Mutating an antibody Fv against cerato-platanin

A phenylalanine on a strand of the target, cerato-platanin from Fomitopsidaceae, stood out in a site made of strands, loops and a short stretch of helix. All structures and binding outcomes here were predicted by computation, and none came from an experiment.

Target sequence: MRVSVLSSLTALAMSTLVFAQITPPIYDEVSFSSKYTDTNASVDTLTCGDQLAAEGYATVGAIPGNIAGFANITSADSSLCGKCYVLEYAGAFLTVRVVDTAGDGFVVTKGAYETLTGNQTPIPPSVDARVLEGPTSC

Starting antibody: VH: EVQLVESGGGLVQPGGSLRLSCAASGFTSSVYQDHWVRQAPGKGLEWVASIVDRYGLIYYADSVKGRFTISADTSKNTAYLQMNSLRAEDTAVYYCARTDIDYGPAGALEYWGQGTLVTVSS VL: DIQMTQSPSSLSASVGDRVTITCRASQSIGDWFAWYQQKPGKAPKLLIYSASSLQSGVPSRFSGSRSGTDFTLTISSLQPEDFATYYCQQGFGGTFTFGEGTKVEIK

Predicted starting complex, target first:
Amino acid sequence: MRVSVLSSLTALAMSTLVFAQITPPIYDEVSFSSKYTDTNASVDTLTCGDQLAAEGYATVGAIPGNIAGFANITSADSSLCGKCYVLEYAGAFLTVRVVDTAGDGFVVTKGAYETLTGNQTPIPPSVDARVLEGPTSC
Amino acid sequence: EVQLVESGGGLVQPGGSLRLSCAASGFTSSVYQDHWVRQAPGKGLEWVASIVDRYGLIYYADSVKGRFTISADTSKNTAYLQMNSLRAEDTAVYYCARTDIDYGPAGALEYWGQGTLVTVSS
Amino acid sequence: DIQMTQSPSSLSASVGDRVTITCRASQSIGDWFAWYQQKPGKAPKLLIYSASSLQSGVPSRFSGSRSGTDFTLTISSLQPEDFATYYCQQGFGGTFTFGEGTKVEIK
């Protein structure tokens, strides 16, 4: 064995300490889309539509909270459907409910994006936000 | 009705230490950002430190880094400011403030306590 | 370091006057900006958040605006209870900076 008993014990203790105290932040891309602006649109237009209808939401506007598309939702059966994430950018926080697929990261409404980014001018096409929490129940 | 109450202020000699507490009551949300802001006699407002305890997010003003420590105990709904190596220029009224991170005004200090006076003098 | 340059440092005005107070940020901070009122012996009170949004319970004579890095607080018709010191504040990037304050005196 090339690794000594002392190295194994030290590595285990240091590995435990590193995981407990130095967890790197998780980032993902956040962008915006006009897709969710039609609040009268049926939830059938969303990847999670069947689950949202079963929960009693008929339209996009009836879904509580800030809705988002999320790239990790790949099918209507996703266990992520309806779950919440807490995002942070530059000291601002945004809780999103993921209800749809996306090409990359999180895709939010323009209004939510402006809130998260401080309504910067010009509007950046995307930002890297810290993912502080999720998936959780909303 | 929501309330923030500071305590722990008093007279302390230079180089001494003091611990301030900010007791929160009546708040119904689950996650807050807590702040300390100070005001020297006859002067303006100076931000000191902020914490979001749930996410371990902690920030300090450069004037207090290495000397002050902000912490919180969310089970007691209380934030703390441990002040070490105190100097005469730390003499101020210390306010705590709080903002709801989900429903409150981003980048602003929504609720304020009444303040507690810290005097650093020989 | 983000500096907030607030002006004027003081002003005197009559009841009914339109009052404006300005604050300039040393860099772009978006809408992460607020205005506070502080009366002698009291804690500050949030008036305006997100540059232009009126806090609940604040009279509608108070308004805020942003143009680039320039921020303005306007009191459309000054009232006797508006005697106070006003502070601007930036909150970009998780740290906070206050302006130096504007003392408003009612004649």

H: and L: mark the antibody's heavy and light chains, each numbered sequentially, and target residues have no prefix. At the start, the heavy chain covered that phenylalanine, Phe93, and reached Glu133, while the light chain lay against Ala90, Ala92 and Leu116 through Gln120.

Candidate 1 changed H:arginine 54 to asparagine, L:glycine 30 to methionine and L:phenylalanine 92 to tyrosine. The arginine had formed a salt bridge with Glu133, the glycine had grazed Gly118 and Gln120, and the phenylalanine had rested on Ala90. Predicted affinity was far lower than for the start. L:Met30 reached Gln120 and L:Tyr92 stayed on Ala90, but the pose shifted and the salt bridge vanished, a plausible part of the cost.

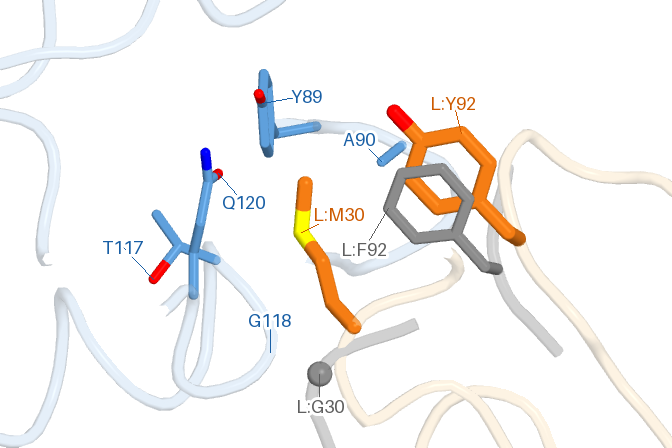
L:glycine 30 to methionine and L:phenylalanine 92 to tyrosine near Ala90 and Gln120, with old side chains gray, new ones orange and target residues blue. Each close-up shows one of several predicted models, with close polar atoms joined by dashes; the text follows the consensus of the predictions, so the two can differ.

Candidate 2 changed L:aspartate 31 to asparagine and L:tryptophan 32 to tyrosine in CDR-L1. The aspartate had hydrogen-bonded to Gly118 and Asn119, and the tryptophan had covered Ala90, Ala92 and Leu116 through Gly118. This candidate was predicted to bind better and became the running best. In a shifted pose, L:Asn31 kept Gly118, while L:Tyr32 retained most of the packing and added hydrogen bonds to the Tyr89 and Leu116 backbones. A hydroxyl-bearing ring probably suited this mix of small side chains and accessible backbone.

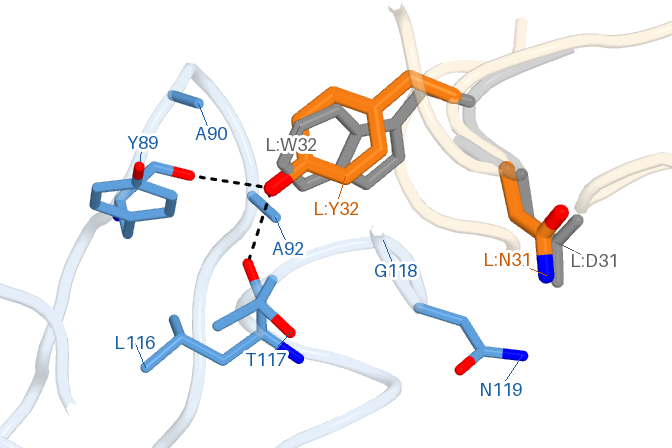
L:tryptophan 32 to tyrosine and L:aspartate 31 to asparagine near Tyr89, Leu116 and Gly118.

Candidate 3 changed H:leucine 57 to lysine, L:tyrosine 32 to lysine and L:glycine 93 to proline. The leucine had touched Phe93 and Leu132, the tyrosine had bridged Tyr89 and Leu116, and the glycine had shared a backbone hydrogen bond with Ala90. It came out far behind the running best in the prediction. No reliable pose emerged, though proline's lack of a backbone NH may have mattered.

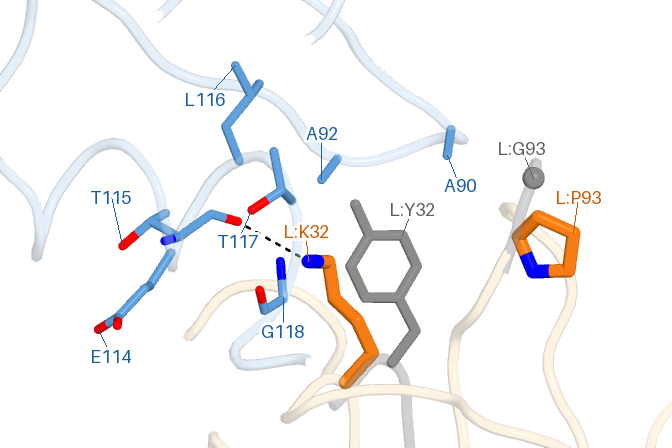
L:tyrosine 32 to lysine and L:glycine 93 to proline near Ala90, Ala92 and Leu116.

Candidate 4 changed H:tyrosine 55 to leucine, L:isoleucine 29 to serine and L:tyrosine 32 to arginine. H:Tyr55 had lain against Val86 and Leu132 and hydrogen-bonded to Glu133, L:Ile29 had brushed Gln120, and L:Tyr32 had sat between Ala90 and Gly118. The mutations were predicted to diminish binding. L:Arg32 bonded to target backbone but no longer packed against Thr117 or Gly118, and H:Leu55 had no hydroxyl for Glu133. Either loss could have contributed.

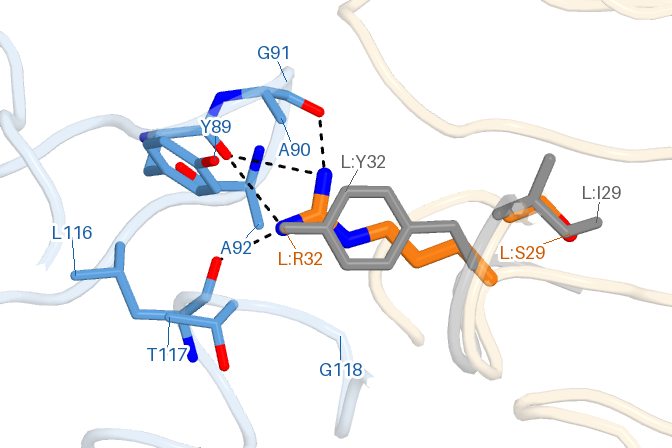
L:tyrosine 32 to arginine and L:isoleucine 29 to serine, with Tyr89, Ala90 and Leu116.

Candidate 5 changed H:leucine 57 to proline, L:glycine 30 to isoleucine and L:tyrosine 32 to arginine. The leucine had rested on Phe93 and Leu132, the glycine had skimmed Gly118, and the tyrosine had both packed and hydrogen-bonded nearby. Predicted affinity was much lower. H:Pro57 kept the leucine's partners, but L:Arg32 made hydrogen bonds without packing. The pose also moved, costing H:Tyr55 its bond to Glu133, so the damage was probably spread across both chains.

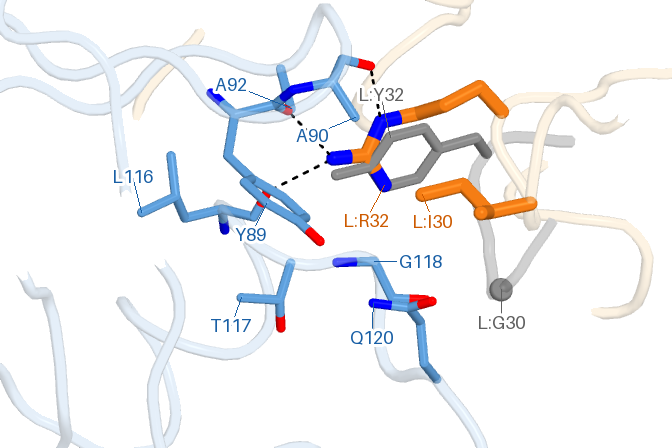
L:tyrosine 32 to arginine and L:glycine 30 to isoleucine near Ala90, Leu116 and Gln120.

Candidate 6 changed H:leucine 57 to isoleucine, H:proline 105 to aspartate and L:asparagine 31 back to aspartate. The leucine had contacted Phe93 and Leu132, the asparagine had held Gly118, and the proline had lacked a lasting partner. It was predicted to bind far worse. Without a dependable pose, contacts could not explain why.

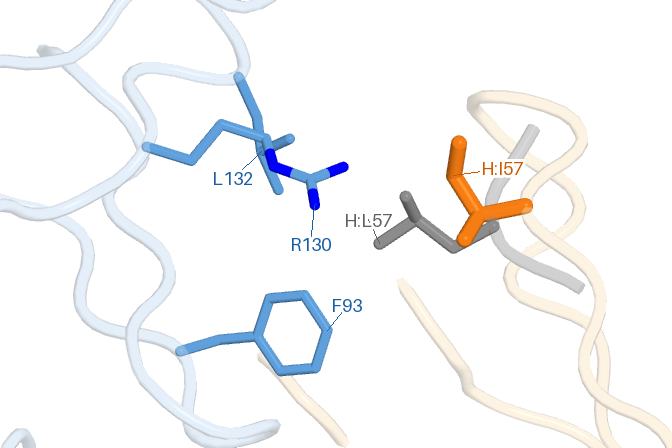
H:leucine 57 to isoleucine, laid onto the earlier pose, near Phe93, Arg130 and Leu132.

Candidate 7 changed H:aspartate 102 to isoleucine and H:alanine 106 to serine in CDR-H3, plus L:phenylalanine 92 to leucine. The aspartate had hydrogen-bonded to Thr95, the alanine had grazed Ala92, and the phenylalanine had leaned on Ala90. The set came out ahead in the prediction and was carried forward. H:Ile102 packed against Thr95, H:Ser106 met Phe93 and hydrogen-bonded to its backbone, and L:Leu92 only brushed Ala90. A closer fit along the strand may have outweighed the lighter Ala90 contact.

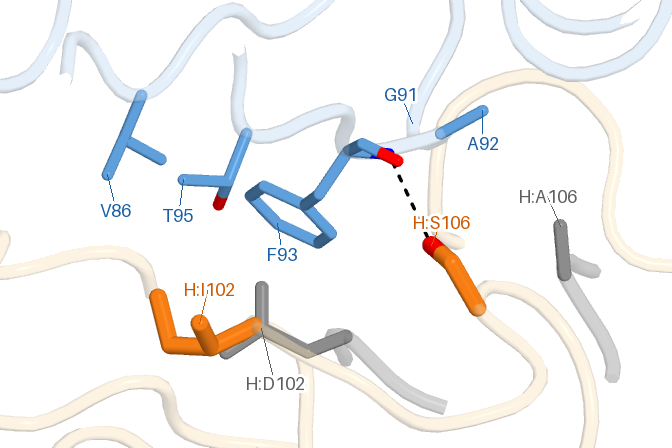
H:alanine 106 to serine and H:aspartate 102 to isoleucine near Phe93 and Thr95.

Candidate 8 changed L:serine 28 to glutamine and L:glycine 91 to isoleucine, residues that had lightly touched Gln120 and Ala90, respectively. Predicted affinity was lower than for the running best. L:Gln28 found no stable partner, and L:Ile91 still only grazed Ala90. These small differences did not explain the drop.

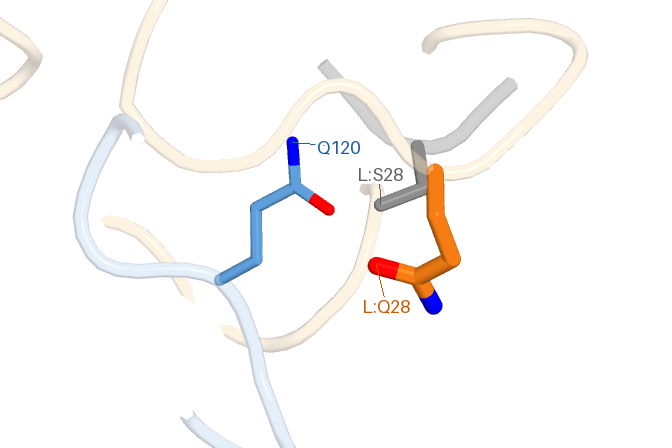
L:serine 28 to glutamine, with Gln120.

Candidate 9 changed H:arginine 54 to leucine and L:tyrosine 32 to leucine. The arginine had paired with Glu133, and the tyrosine had by then bonded to the backbone of Leu116 through Gly118. The pair was predicted to diminish binding sharply. The pose shifted, H:Leu54 hardly reached Glu133, and L:Leu32 kept only packing against Ala92 and Gly118. Leucine's lack of both charge and hydroxyl was the likely problem.

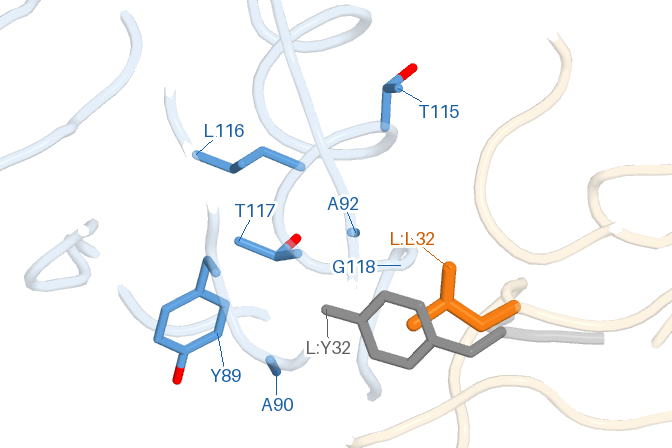
L:tyrosine 32 to leucine near Ala92, Leu116 and Gly118.

Candidate 10 changed H:arginine 54 to tyrosine, H:isoleucine 101 to alanine and H:serine 106 to leucine. The first had supplied the Glu133 salt bridge, and the others had contacted Phe93. In the prediction it fell far behind, with no trustworthy pose. Removing a charge, a branched side chain and a hydroxyl together may have undone the heavy chain's fit.

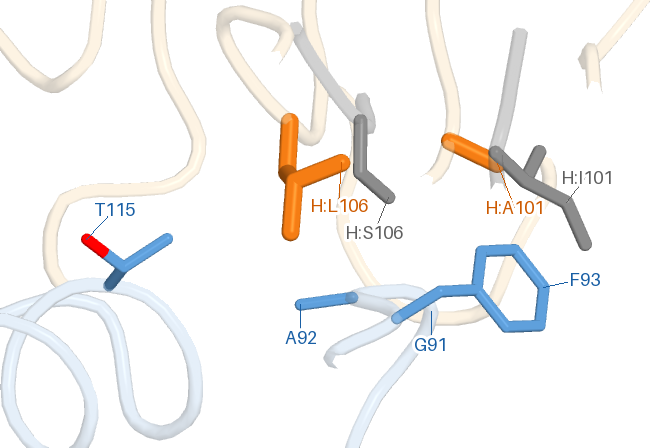
H:serine 106 to leucine and H:isoleucine 101 to alanine near Ala92 and Phe93.

Candidate 11 changed H:isoleucine 101 to valine, H:glycine 107 to proline and L:serine 53 to threonine. Only the isoleucine had made a consistent contact, with Phe93. The mutations were predicted to boost binding, and all three entered the running best. H:Val101 stayed on Phe93, H:Pro107 brushed Gly91 and Ala92, and L:Thr53 had no regular partner. H:Ile102 gained a hydrogen bond from its backbone to Thr95, perhaps because proline steadied CDR-H3, though no candidate isolated that effect.

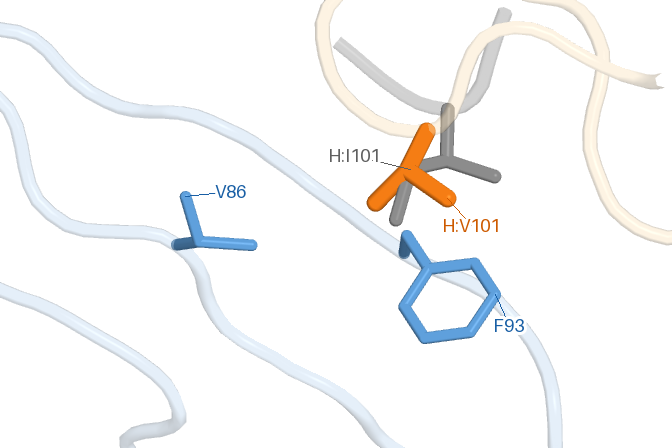
H:isoleucine 101 to valine near Val86 and Phe93.

Candidate 12 changed H:glutamine 33 to valine, H:leucine 57 to tyrosine and L:leucine 92 to glutamine. Both heavy-chain residues had pressed on Phe93, while L:Leu92 had skimmed Ala90 and Gln120. It was predicted to bind much worse. H:Val33 kept Phe93, but H:Tyr57 lay on Arg130 and Leu132, and H:Tyr55 lost Val86. The larger ring may have disturbed CDR-H2 packing.

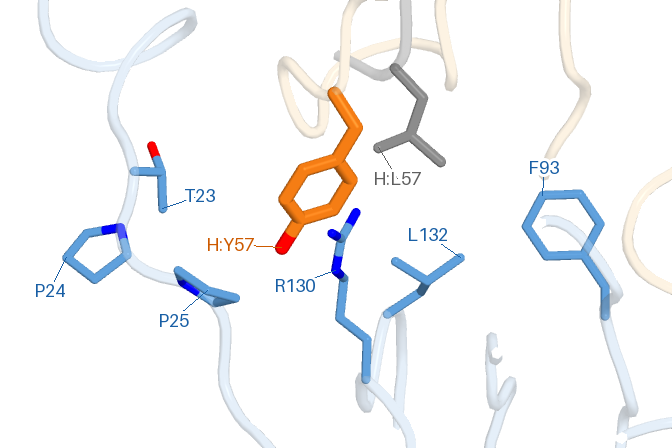
H:leucine 57 to tyrosine near Phe93, Arg130 and Leu132.

Candidate 13 changed H:tyrosine 55 to methionine, H:serine 106 to glutamate and L:glycine 94 to alanine. The tyrosine had bonded to Glu133 and the serine to the Phe93 backbone, while the glycine had grazed Ala90 and Gly91. Predicted affinity was far lower, and the pose was uncertain. Losing two hydroxyls and placing a charge beside Phe93 were possible causes.

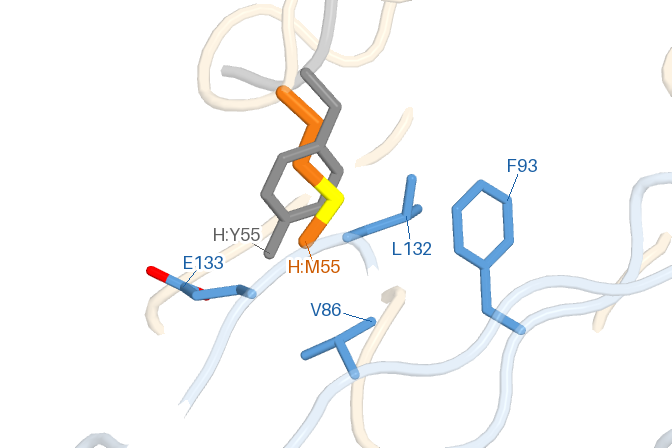
H:tyrosine 55 to methionine near Val86, Leu132 and Glu133.

Candidate 14 changed H:valine 101 to tryptophan and L:tyrosine 32 to phenylalanine. The valine had sat on Phe93, and the tyrosine had bonded to Leu116 through Gly118. This pair came out far behind in the prediction. L:Phe32 kept most of the packing but none of the hydrogen bonds. H:Trp101 covered Phe93 and Leu132, while H:Leu57 lost Phe93 and H:Ile102 lost its Thr95 bond. Crowding, the missing hydroxyl or both were probably responsible.

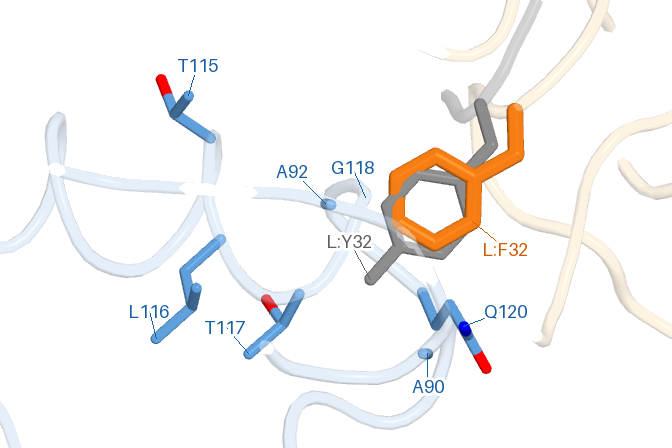
L:tyrosine 32 to phenylalanine near Leu116, Thr117 and Gly118.

Candidate 11, which included the mutations of candidates 2 and 7, was the overall best and was predicted to bind far better than the start.

Final antibody: VH: EVQLVESGGGLVQPGGSLRLSCAASGFTSSVYQDHWVRQAPGKGLEWVASIVDRYGLIYYADSVKGRFTISADTSKNTAYLQMNSLRAEDTAVYYCARTDVIYGPSPALEYWGQGTLVTVSS VL: DIQMTQSPSSLSASVGDRVTITCRASQSIGNYFAWYQQKPGKAPKLLIYSASTLQSGVPSRFSGSRSGTDFTLTISSLQPEDFATYYCQQGLGGTFTFGEGTKVEIK

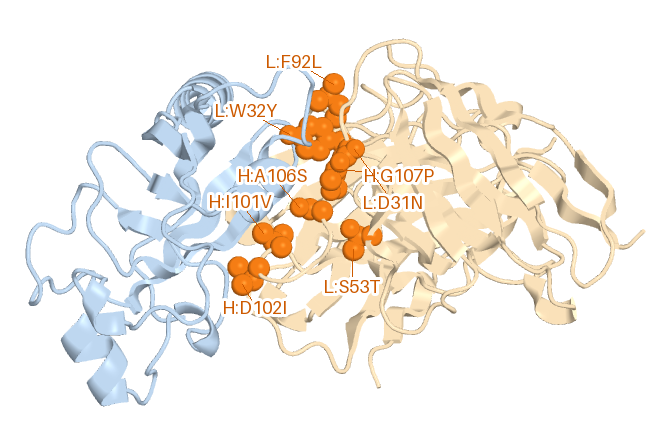
The final complex, with the target pale blue, the antibody pale orange and side chains that differ from the start as orange spheres.

The predictions favored surrounding Phe93 with small to medium side chains: H:Gln33, H:Val52, H:Leu57, H:Val101 and the hydrogen-bonding H:Ser106, with hydrophobic H:Ile102 on Thr95. At Glu133 they favored the positive charge of H:Arg54 and the ring and hydroxyl of H:Tyr55. On the light chain they favored L:Tyr32, which combined aromatic packing with hydrogen bonds to target backbone, supported by bonds from L:Asn31 to Gly118, L:Arg66 to Asn119 and L:Gly93 to Ala90.

They disfavored replacing H:Arg54, H:Tyr55, H:Leu57 or L:Tyr32, and putting bulky or charged side chains against Phe93. Because every candidate combined mutations, these single-position preferences remained inferences.